# Mutating a minibinder against a Trichonephila gag domain protein

The target is a retrotransposon gag domain-containing protein from Trichonephila, possibly a single domain of it.

Target sequence: MPIQNFLDHFENICNSFEITEKQKIIFLTKLVSGPIATFIKSNPIPRSFPEFKLNLVREFGTQINPAEIHFQLAKTEKTSKETHIKYFYRMQDIASRINLEEEAEKFYIIKGLKEDRAIEMQLKSSIDI

Starting binder sequence: SEFDDMGLTPEERKFLRMVLNLFRVLVEGGDVDEAIEEFERSDDPVYRRAARFAKVLVALLREYGVLL

Co-folded model of the target and the binder:
Amino acid sequence: MPIQNFLDHFENICNSFEITEKQKIIFLTKLVSGPIATFIKSNPIPRSFPEFKLNLVREFGTQINPAEIHFQLAKTEKTSKETHIKYFYRMQDIASRINLEEEAEKFYIIKGLKEDRAIEMQLKSSIDI
Amino acid sequence: SEFDDMGLTPEERKFLRMVLNLFRVLVEGGDVDEAIEEFERSDDPVYRRAARFAKVLVALLREYGVLL
Repeated sequence: MPIQNFLDHFENICNSFEITEKQKIIFLTKLVSGPIATFIKSNPIPRSFPEFKLNLVREFGTQINPAEIHFQLAKTEKTSKETHIKYFYRMQDIASRINLEEEAEKFYIIKGLKEDRAIEMQLKSSIDI
Repeated sequence: SEFDDMGLTPEERKFLRMVLNLFRVLVEGGDVDEAIEEFERSDDPVYRRAARFAKVLVALLREYGVLL
């Protein structure tokens, strides 16, 4: 995980130069930009660098893993309280995180409907039903 | 900065200030390598220490690229 490796190496370098916990946070804050900088500005700054590092790794350490997205799509189902249109949009939003083939996206959308097995089988047999 | 920084010795405050100056050069797109070399030539050991620390950190940042 690139951000964790960077932060571990940064911490080791800082320690070899006897940089204090608070100094590590000050230095890192000045070096980062984009979403990481926004997150730091929007959240309380902890007292220790290990906790600061844990917060950053938790927020930014998740890589988009195609297998994880496929798993999420496979387990996502339409709820009774959302419309079909809202369900389709929600599924498309998840699928858009990777370059998913149209046929694979359709497969997950149909699978997640699960309102009626007979209806599901009809949909797999005919797109226009 | 926080009030806890007020507990630092004058030398420690100077070191932090010098490191942050080099970081500013880097972040603003300046020639940080030239600035580090200038600090390395200083008669002041605080400047030289700041240069050594910044040199290692700049190398790390270039290796990871994502945080620049």

All structures and binding effects described here are computed, not measured.

## L20W, F23W and L67N

The first variant places tryptophans at binder positions 20 and 23 in helix 1 and asparagine at loop position 67. It is predicted to bind far more weakly than the starting sequence, which remains the baseline. Leu20 and Phe23 both rest against target Phe27. The tryptophans keep their respective contacts with target Lys30 and Leu31, but both lose Phe27, suggesting that the larger rings fit poorly. Asn67 gives up only a marginal contact with target Ile36.

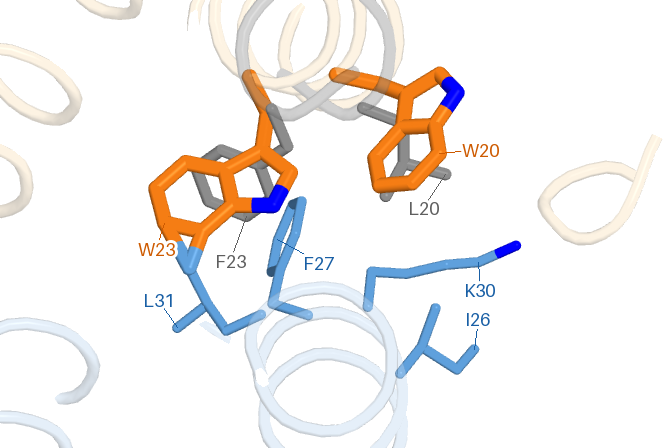
L20W and F23W, with old side chains in gray, new ones in orange and target Ile26, Phe27, Lys30 and Leu31 in blue. In every panel, a dashed line is a polar contact in that particular model; the description keeps to bonds found in a majority of the models.

## F15V, L16T and V56L

With F15V and L16T in helix 1 and V56L in helix 3, predicted affinity is about the same, and the baseline stays. Val15 loses the contact that Phe15 makes with target Ile19, while Thr16 hydrogen-bonds to target Gln23 and meets Ile26 and Phe27. Leu56, like valine, lies against target Ile13 and Phe17. Gains and losses may cancel.

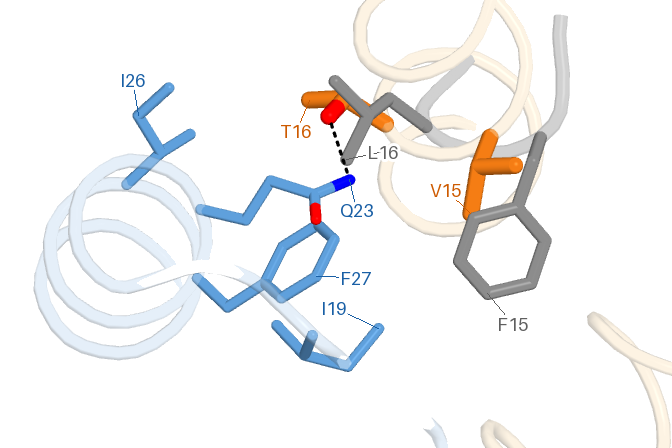
L16T and F15V beside target Ile19, Gln23, Ile26 and Phe27.

## L57A

The helix 3 mutation L57A is predicted to improve binding and enters the baseline. Alanine gives up leucine's contacts with target Phe10 and Ile13, and binder Arg52 replaces Val56 against target Phe17. These contacts do not explain the gain, although the helix may settle more comfortably without the branched leucine.

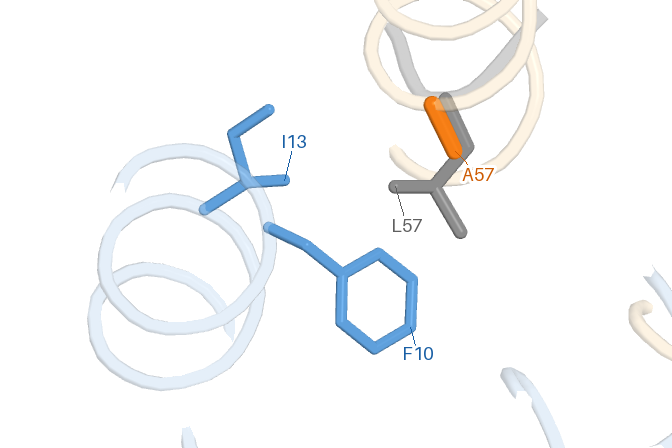
L57A facing target Phe10 and Ile13.

## Y64R

Y64R, in helix 3, is expected to reduce affinity and is not kept. The tyrosine lies against target Asn5 and Phe6, whereas arginine finds no lasting partner. A flexible, charged side chain is probably a poor substitute for a ring beside the target's phenylalanine.

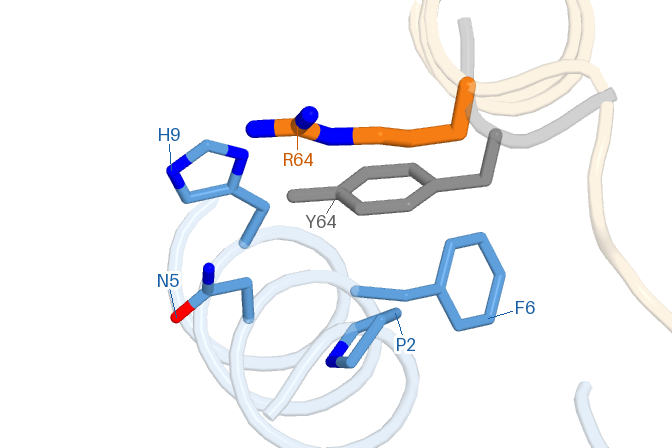
Y64R near target Pro2, Asn5, Phe6 and His9.

## F3Y and L20A

Combining F3Y in the N-terminal loop with L20A in helix 1 makes predicted affinity fall, so the baseline stands. Tyr3 preserves the contact with target Ile26. Leu20 spans target Ile26, Phe27 and Lys30, but alanine reaches only Lys30. Lost hydrophobic packing at position 20 is the likelier cause, though neither mutation is tested alone.

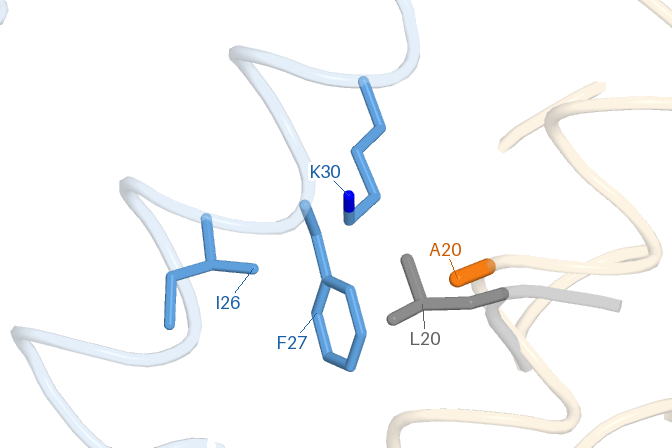
L20A opposite target Ile26, Phe27 and Lys30.

## R24Q, F53Q and V56G

The variant with R24Q in helix 1 and F53Q and V56G in helix 3 greatly underperforms in silico and is dropped. It cannot be placed reliably on the target, so its contacts are unknown. In the baseline, Phe53 sits among target Ile13, Cys14, Phe17, Ile19 and Phe27, Val56 meets target Ile13, and Arg24 only grazes target Lys30. Polar glutamine probably suits the hydrophobic patch poorly, and glycine may destabilize the helix.

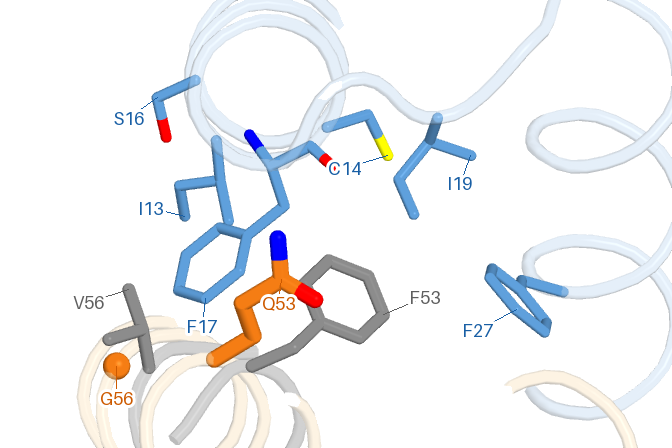
F53Q and V56G superimposed on the baseline pose, with target Ile13, Cys14, Phe17, Ile19 and Phe27.

## L16A, V27R and V56A

With L16A and V27R in helix 1 and V56A in helix 3, the design is predicted to bind more tightly and becomes the baseline. Ala16 keeps target Phe27 but loses Gln23, Ala56 keeps target Ile13, and Arg27 brushes target Lys30 and Val32. Elsewhere, binder Phe23 gains target Lys30 and binder Leu67 gains target Pro2, while Phe53 loses target Ile19. These scattered changes do not single out a responsible mutation.

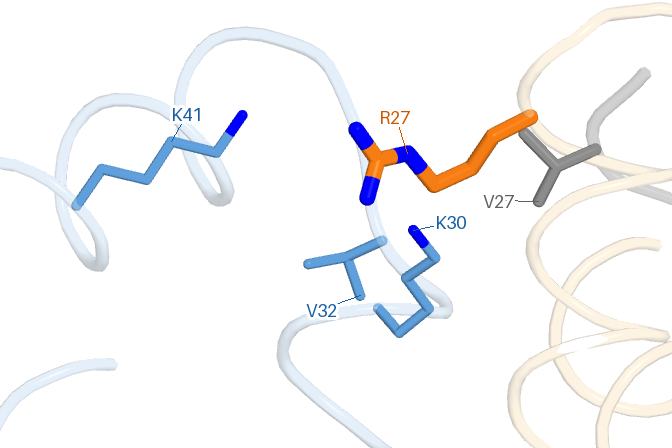
V27R near target Lys30, Val32 and Lys41.

## L20W and F53V

Pairing L20W in helix 1 with F53V in helix 3 is predicted to impair binding severely, and neither is retained. Trp20 again loses target Phe27. Val53 touches target Phe17 and Ile19 but lacks the ring's contacts with Ile13, Cys14 and Phe27. Withdrawing two side chains from target Phe27 while underfilling the adjacent patch could explain the large loss.

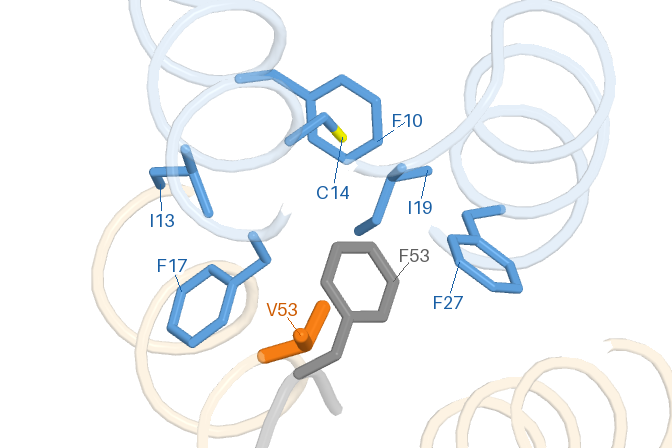
F53V among target Phe10, Ile13, Cys14, Phe17, Ile19 and Phe27.

## F3H and L68A

F3H and L68A, in the loops at opposite ends of the binder, leave predicted affinity essentially unchanged and are not adopted. His3 loses target Ile26, and Ala68 loses target Ile3 and Phe6, while binder Leu8 picks up target Gln23. The terminal side chains appear to contribute little in this baseline.

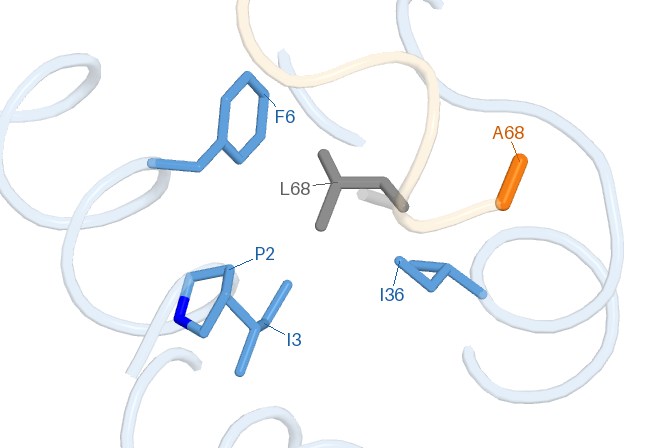
L68A near target Pro2, Ile3, Phe6 and Ile36.

## F15L, R52D and L60G

When F15L in helix 1 accompanies R52D and L60G in helix 3, predicted affinity falls sharply, and the baseline holds. Leu60 nestles among target Phe6, His9, Phe10 and Ile13, whereas glycine merely skims the first two. Leu15 loses target Ile19 and Phe27, and Asp52 still meets target Phe17 despite the reversed charge. A cavity at position 60 is a plausible cause, but all three mutations may contribute.

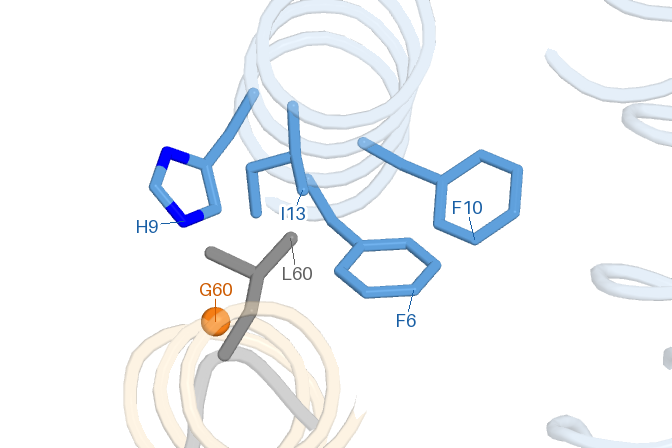
L60G facing target Phe6, His9, Phe10 and Ile13.

## S1Y and R49V

The variant carrying S1Y at the N-terminus and R49V in helix 3 is predicted to bind more weakly and is set aside. Neither residue at position 1 engages the target steadily. Val49 still touches target Phe17 but cannot supply arginine's hydrogen bond to its backbone. That loss, or valine's low helix propensity, may contribute.

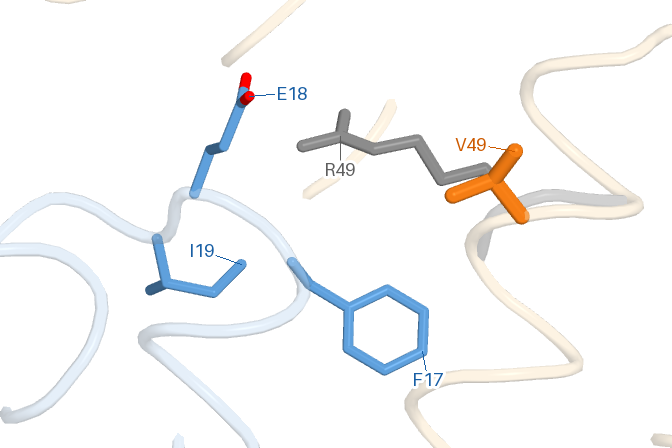
R49V beside target Phe17, Glu18 and Ile19.

## R27F, A56E and A57L

R27F in helix 1, with A56E and A57L in helix 3, is expected to reduce affinity, so the baseline is unchanged. Binder Phe27 reaches target Leu31, Glu56 adds target Phe17, and Leu57 regains target Phe10 and Ile13. However, binder Leu20 loses target Ile26, and binder Phe23 loses target Phe27 and Lys30. The new contacts may not repay this disruption or the cost of placing a carboxylate against hydrophobic residues. A57L also reverses a favorable mutation.

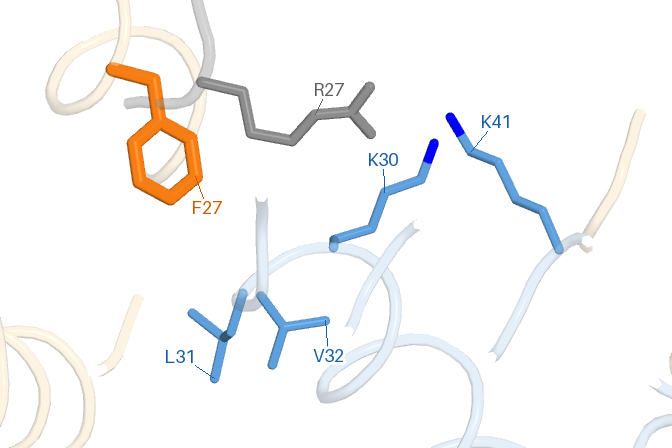
R27F with target Lys30, Leu31, Val32 and Lys41.

## A56F and Y64W

The helix 3 pair A56F and Y64W underperforms in silico and is not carried forward. Phe56 adds a contact with target Phe17. Trp64 touches target Met1, Ile3, Phe6 and Ile36, trading tyrosine's hydrogen bond to target His9 for one to the Met1 backbone. Meanwhile, binder Leu67 and Leu68 lose target Pro2 and Phe6, respectively. The larger rings may gain their contacts by displacing others.

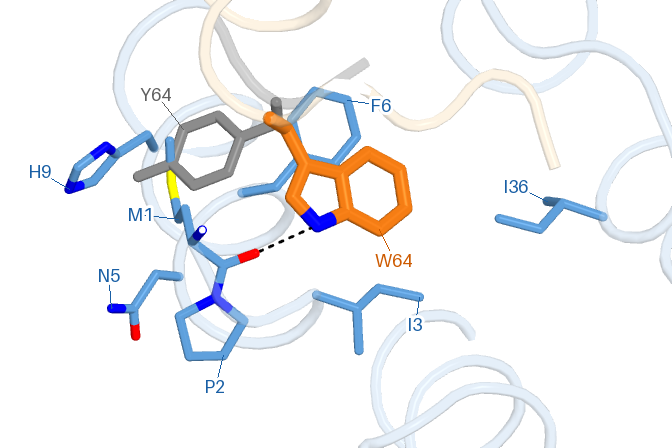
Y64W among target Met1, Ile3, Asn5, Phe6, His9 and Ile36.

## M6Y, A16M and R27Y

M6Y in the N-terminal loop, with A16M and R27Y in helix 1, is predicted to impair binding, and the baseline remains. Tyr6 keeps target Lys22 and exchanges Gln23 for Ile26. Met16 also reaches target Ile26, which binder Phe3 now loses, and Tyr27 lacks even arginine's light contacts. Crowding around target Ile26 or removal of the arginine could be responsible.

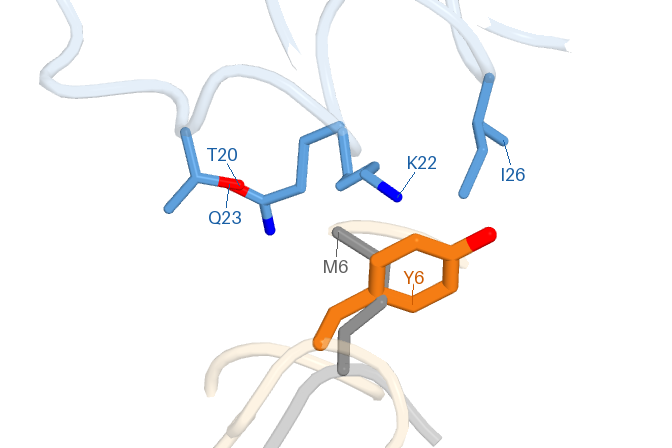
M6Y beside target Thr20, Lys22, Gln23 and Ile26.

## R27F

With R27F alone, predicted affinity falls steeply, so Arg27 stays in helix 1. Both side chains only graze target Lys30 and Val32, and these direct contacts cannot explain the effect. As in the earlier variant containing R27F, binder Leu20 loses target Ile26 and binder Phe23 loses target Lys30. Position 27 may therefore influence how the helix sits.

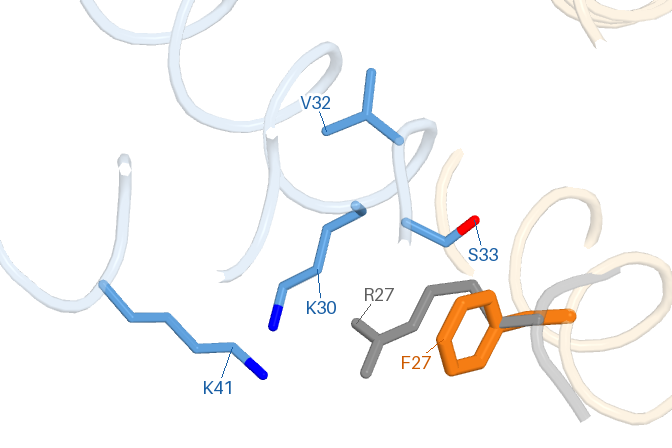
R27F near target Lys30, Val32, Ser33 and Lys41.

## L20V

The helix 1 variant L20V is predicted to bind about as tightly as the baseline, which keeps leucine. Valine loses target Ile26 but retains Phe27 and Lys30. Alanine and tryptophan at this position both lose target Phe27, suggesting that this contact matters more than Ile26 in the current pose.

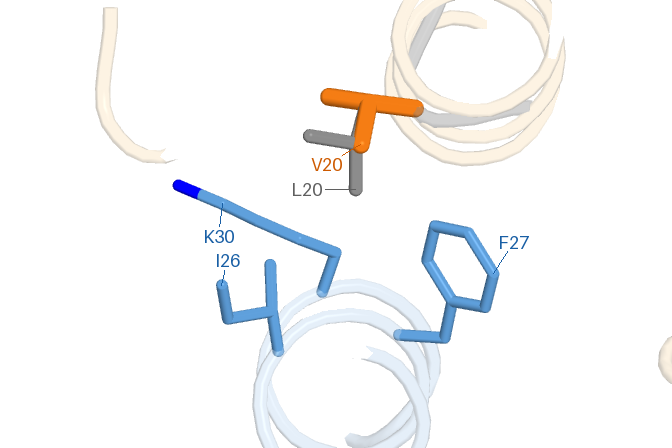
L20V opposite target Ile26, Phe27 and Lys30.

## L60I

L60I, in helix 3, has little effect on predicted affinity and is not adopted. Isoleucine loses target Phe10 but still meets Phe6, His9 and Ile13. The site appears to tolerate different branching when hydrophobic bulk is preserved.

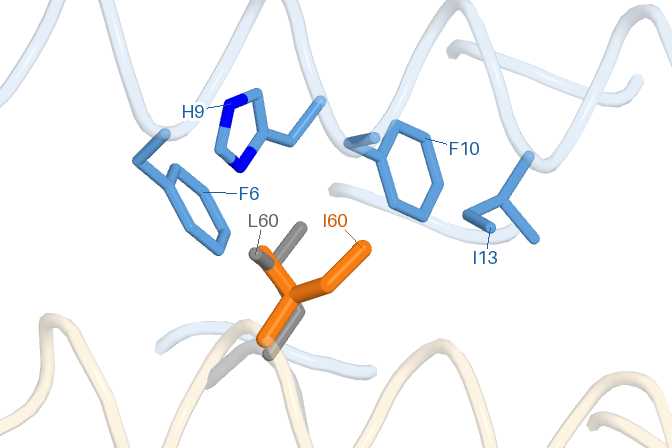
L60I facing target Phe6, His9, Phe10 and Ile13.

## R49I, A57Q and L67M

The variant with R49I and A57Q in helix 3 and L67M in the C-terminal loop performs comparably in silico, and the baseline stays. Ile49 touches target Phe17 without arginine's hydrogen bond, and Met67 keeps target Pro2. Gln57 lies against target Phe10 and Ile13 and hydrogen-bonds to the Phe10 backbone. One bond may compensate for the other, and position 57 evidently need not be small in this combination.

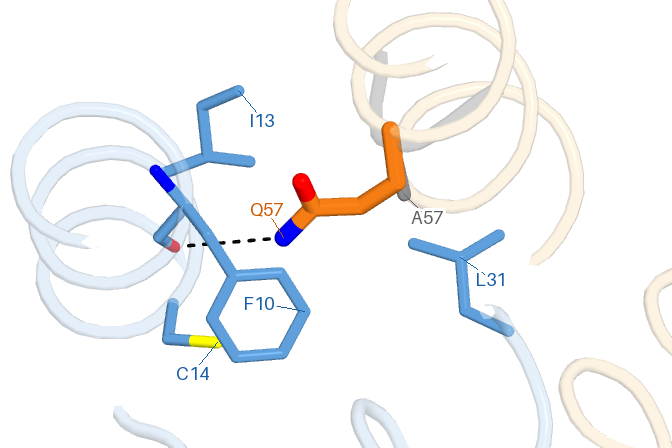
A57Q near target Phe10, Ile13, Cys14 and Leu31.

## A16L and F23E

Together, the helix 1 mutations A16L and F23E are expected to enhance affinity, and both enter the baseline. Phe23 lies against target Phe27, Lys30 and Leu31, whereas Glu23 forms a salt bridge with the positively charged Lys30. The restored Leu16 meets target Ile26 where alanine meets Phe27.

The binder also moves on the target. Its Glu2 gains target Ile45 and its Phe3 gains Thr29 and Lys30, while its Phe15 loses Ile19 and its Leu20 loses Ile26 and Phe27. The charge pair may favor this arrangement, but its effect cannot be separated from that of Leu16.

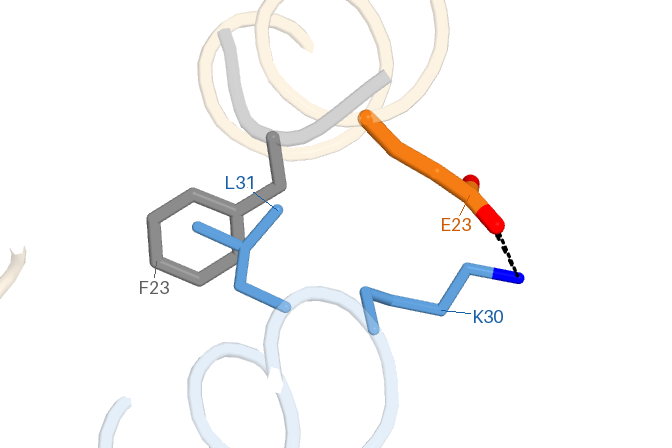
F23E beside target Lys30 and Leu31, with the previous binder superimposed on the new pose.

## The final design and what the target favors

This last variant is the best overall. It differs from the start by F23E, V27R, V56A and L57A and is predicted to bind far more tightly, with a confidently modelled interface.

Final binder sequence: SEFDDMGLTPEERKFLRMVLNLERVLREGGDVDEAIEEFERSDDPVYRRAARFAKAAVALLREYGVLL

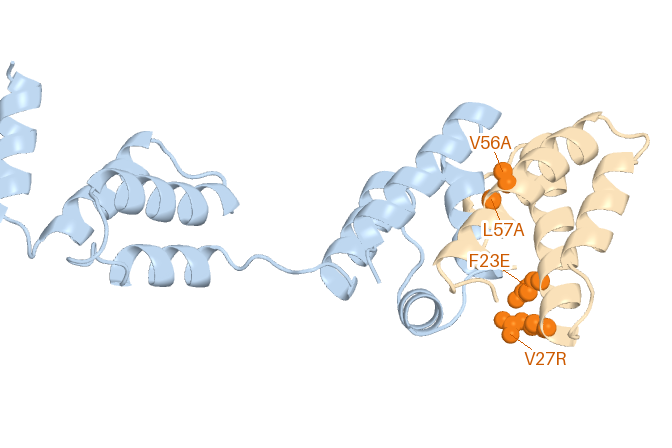
The final complex, with the target in pale blue, the binder in pale orange and side chains that differ from the start as orange spheres.

The predictions favor a hydrophobic face on binder helix 3. An aromatic Phe53 fills the patch around target Ile13, Phe17 and Phe27, leucine or isoleucine at position 60 covers target Phe6, His9 and Ile13, and Tyr64 combines packing against target Phe6 with a hydrogen bond to His9. Between these anchors, alanine serves at position 56 and is preferred to leucine at 57.

On helix 1, they favor a medium aliphatic residue at position 20, arginine at 27, and glutamate at 23, paired with target Lys30, in combination with Leu16. In the final model, binder Phe15 and Val19 cover target Ile26 and Phe27, and the binder's C-terminal loop makes backbone hydrogen bonds to target Leu31 and Ser33.

The predictions disfavor phenylalanine at binder position 27 and arginine at 64, each tested alone. Combined mutations also argue against small or polar residues at 53, glycine at 60, alanine or tryptophan at 20, and larger rings at 23, 56 and 64, even where the extra bulk adds contacts.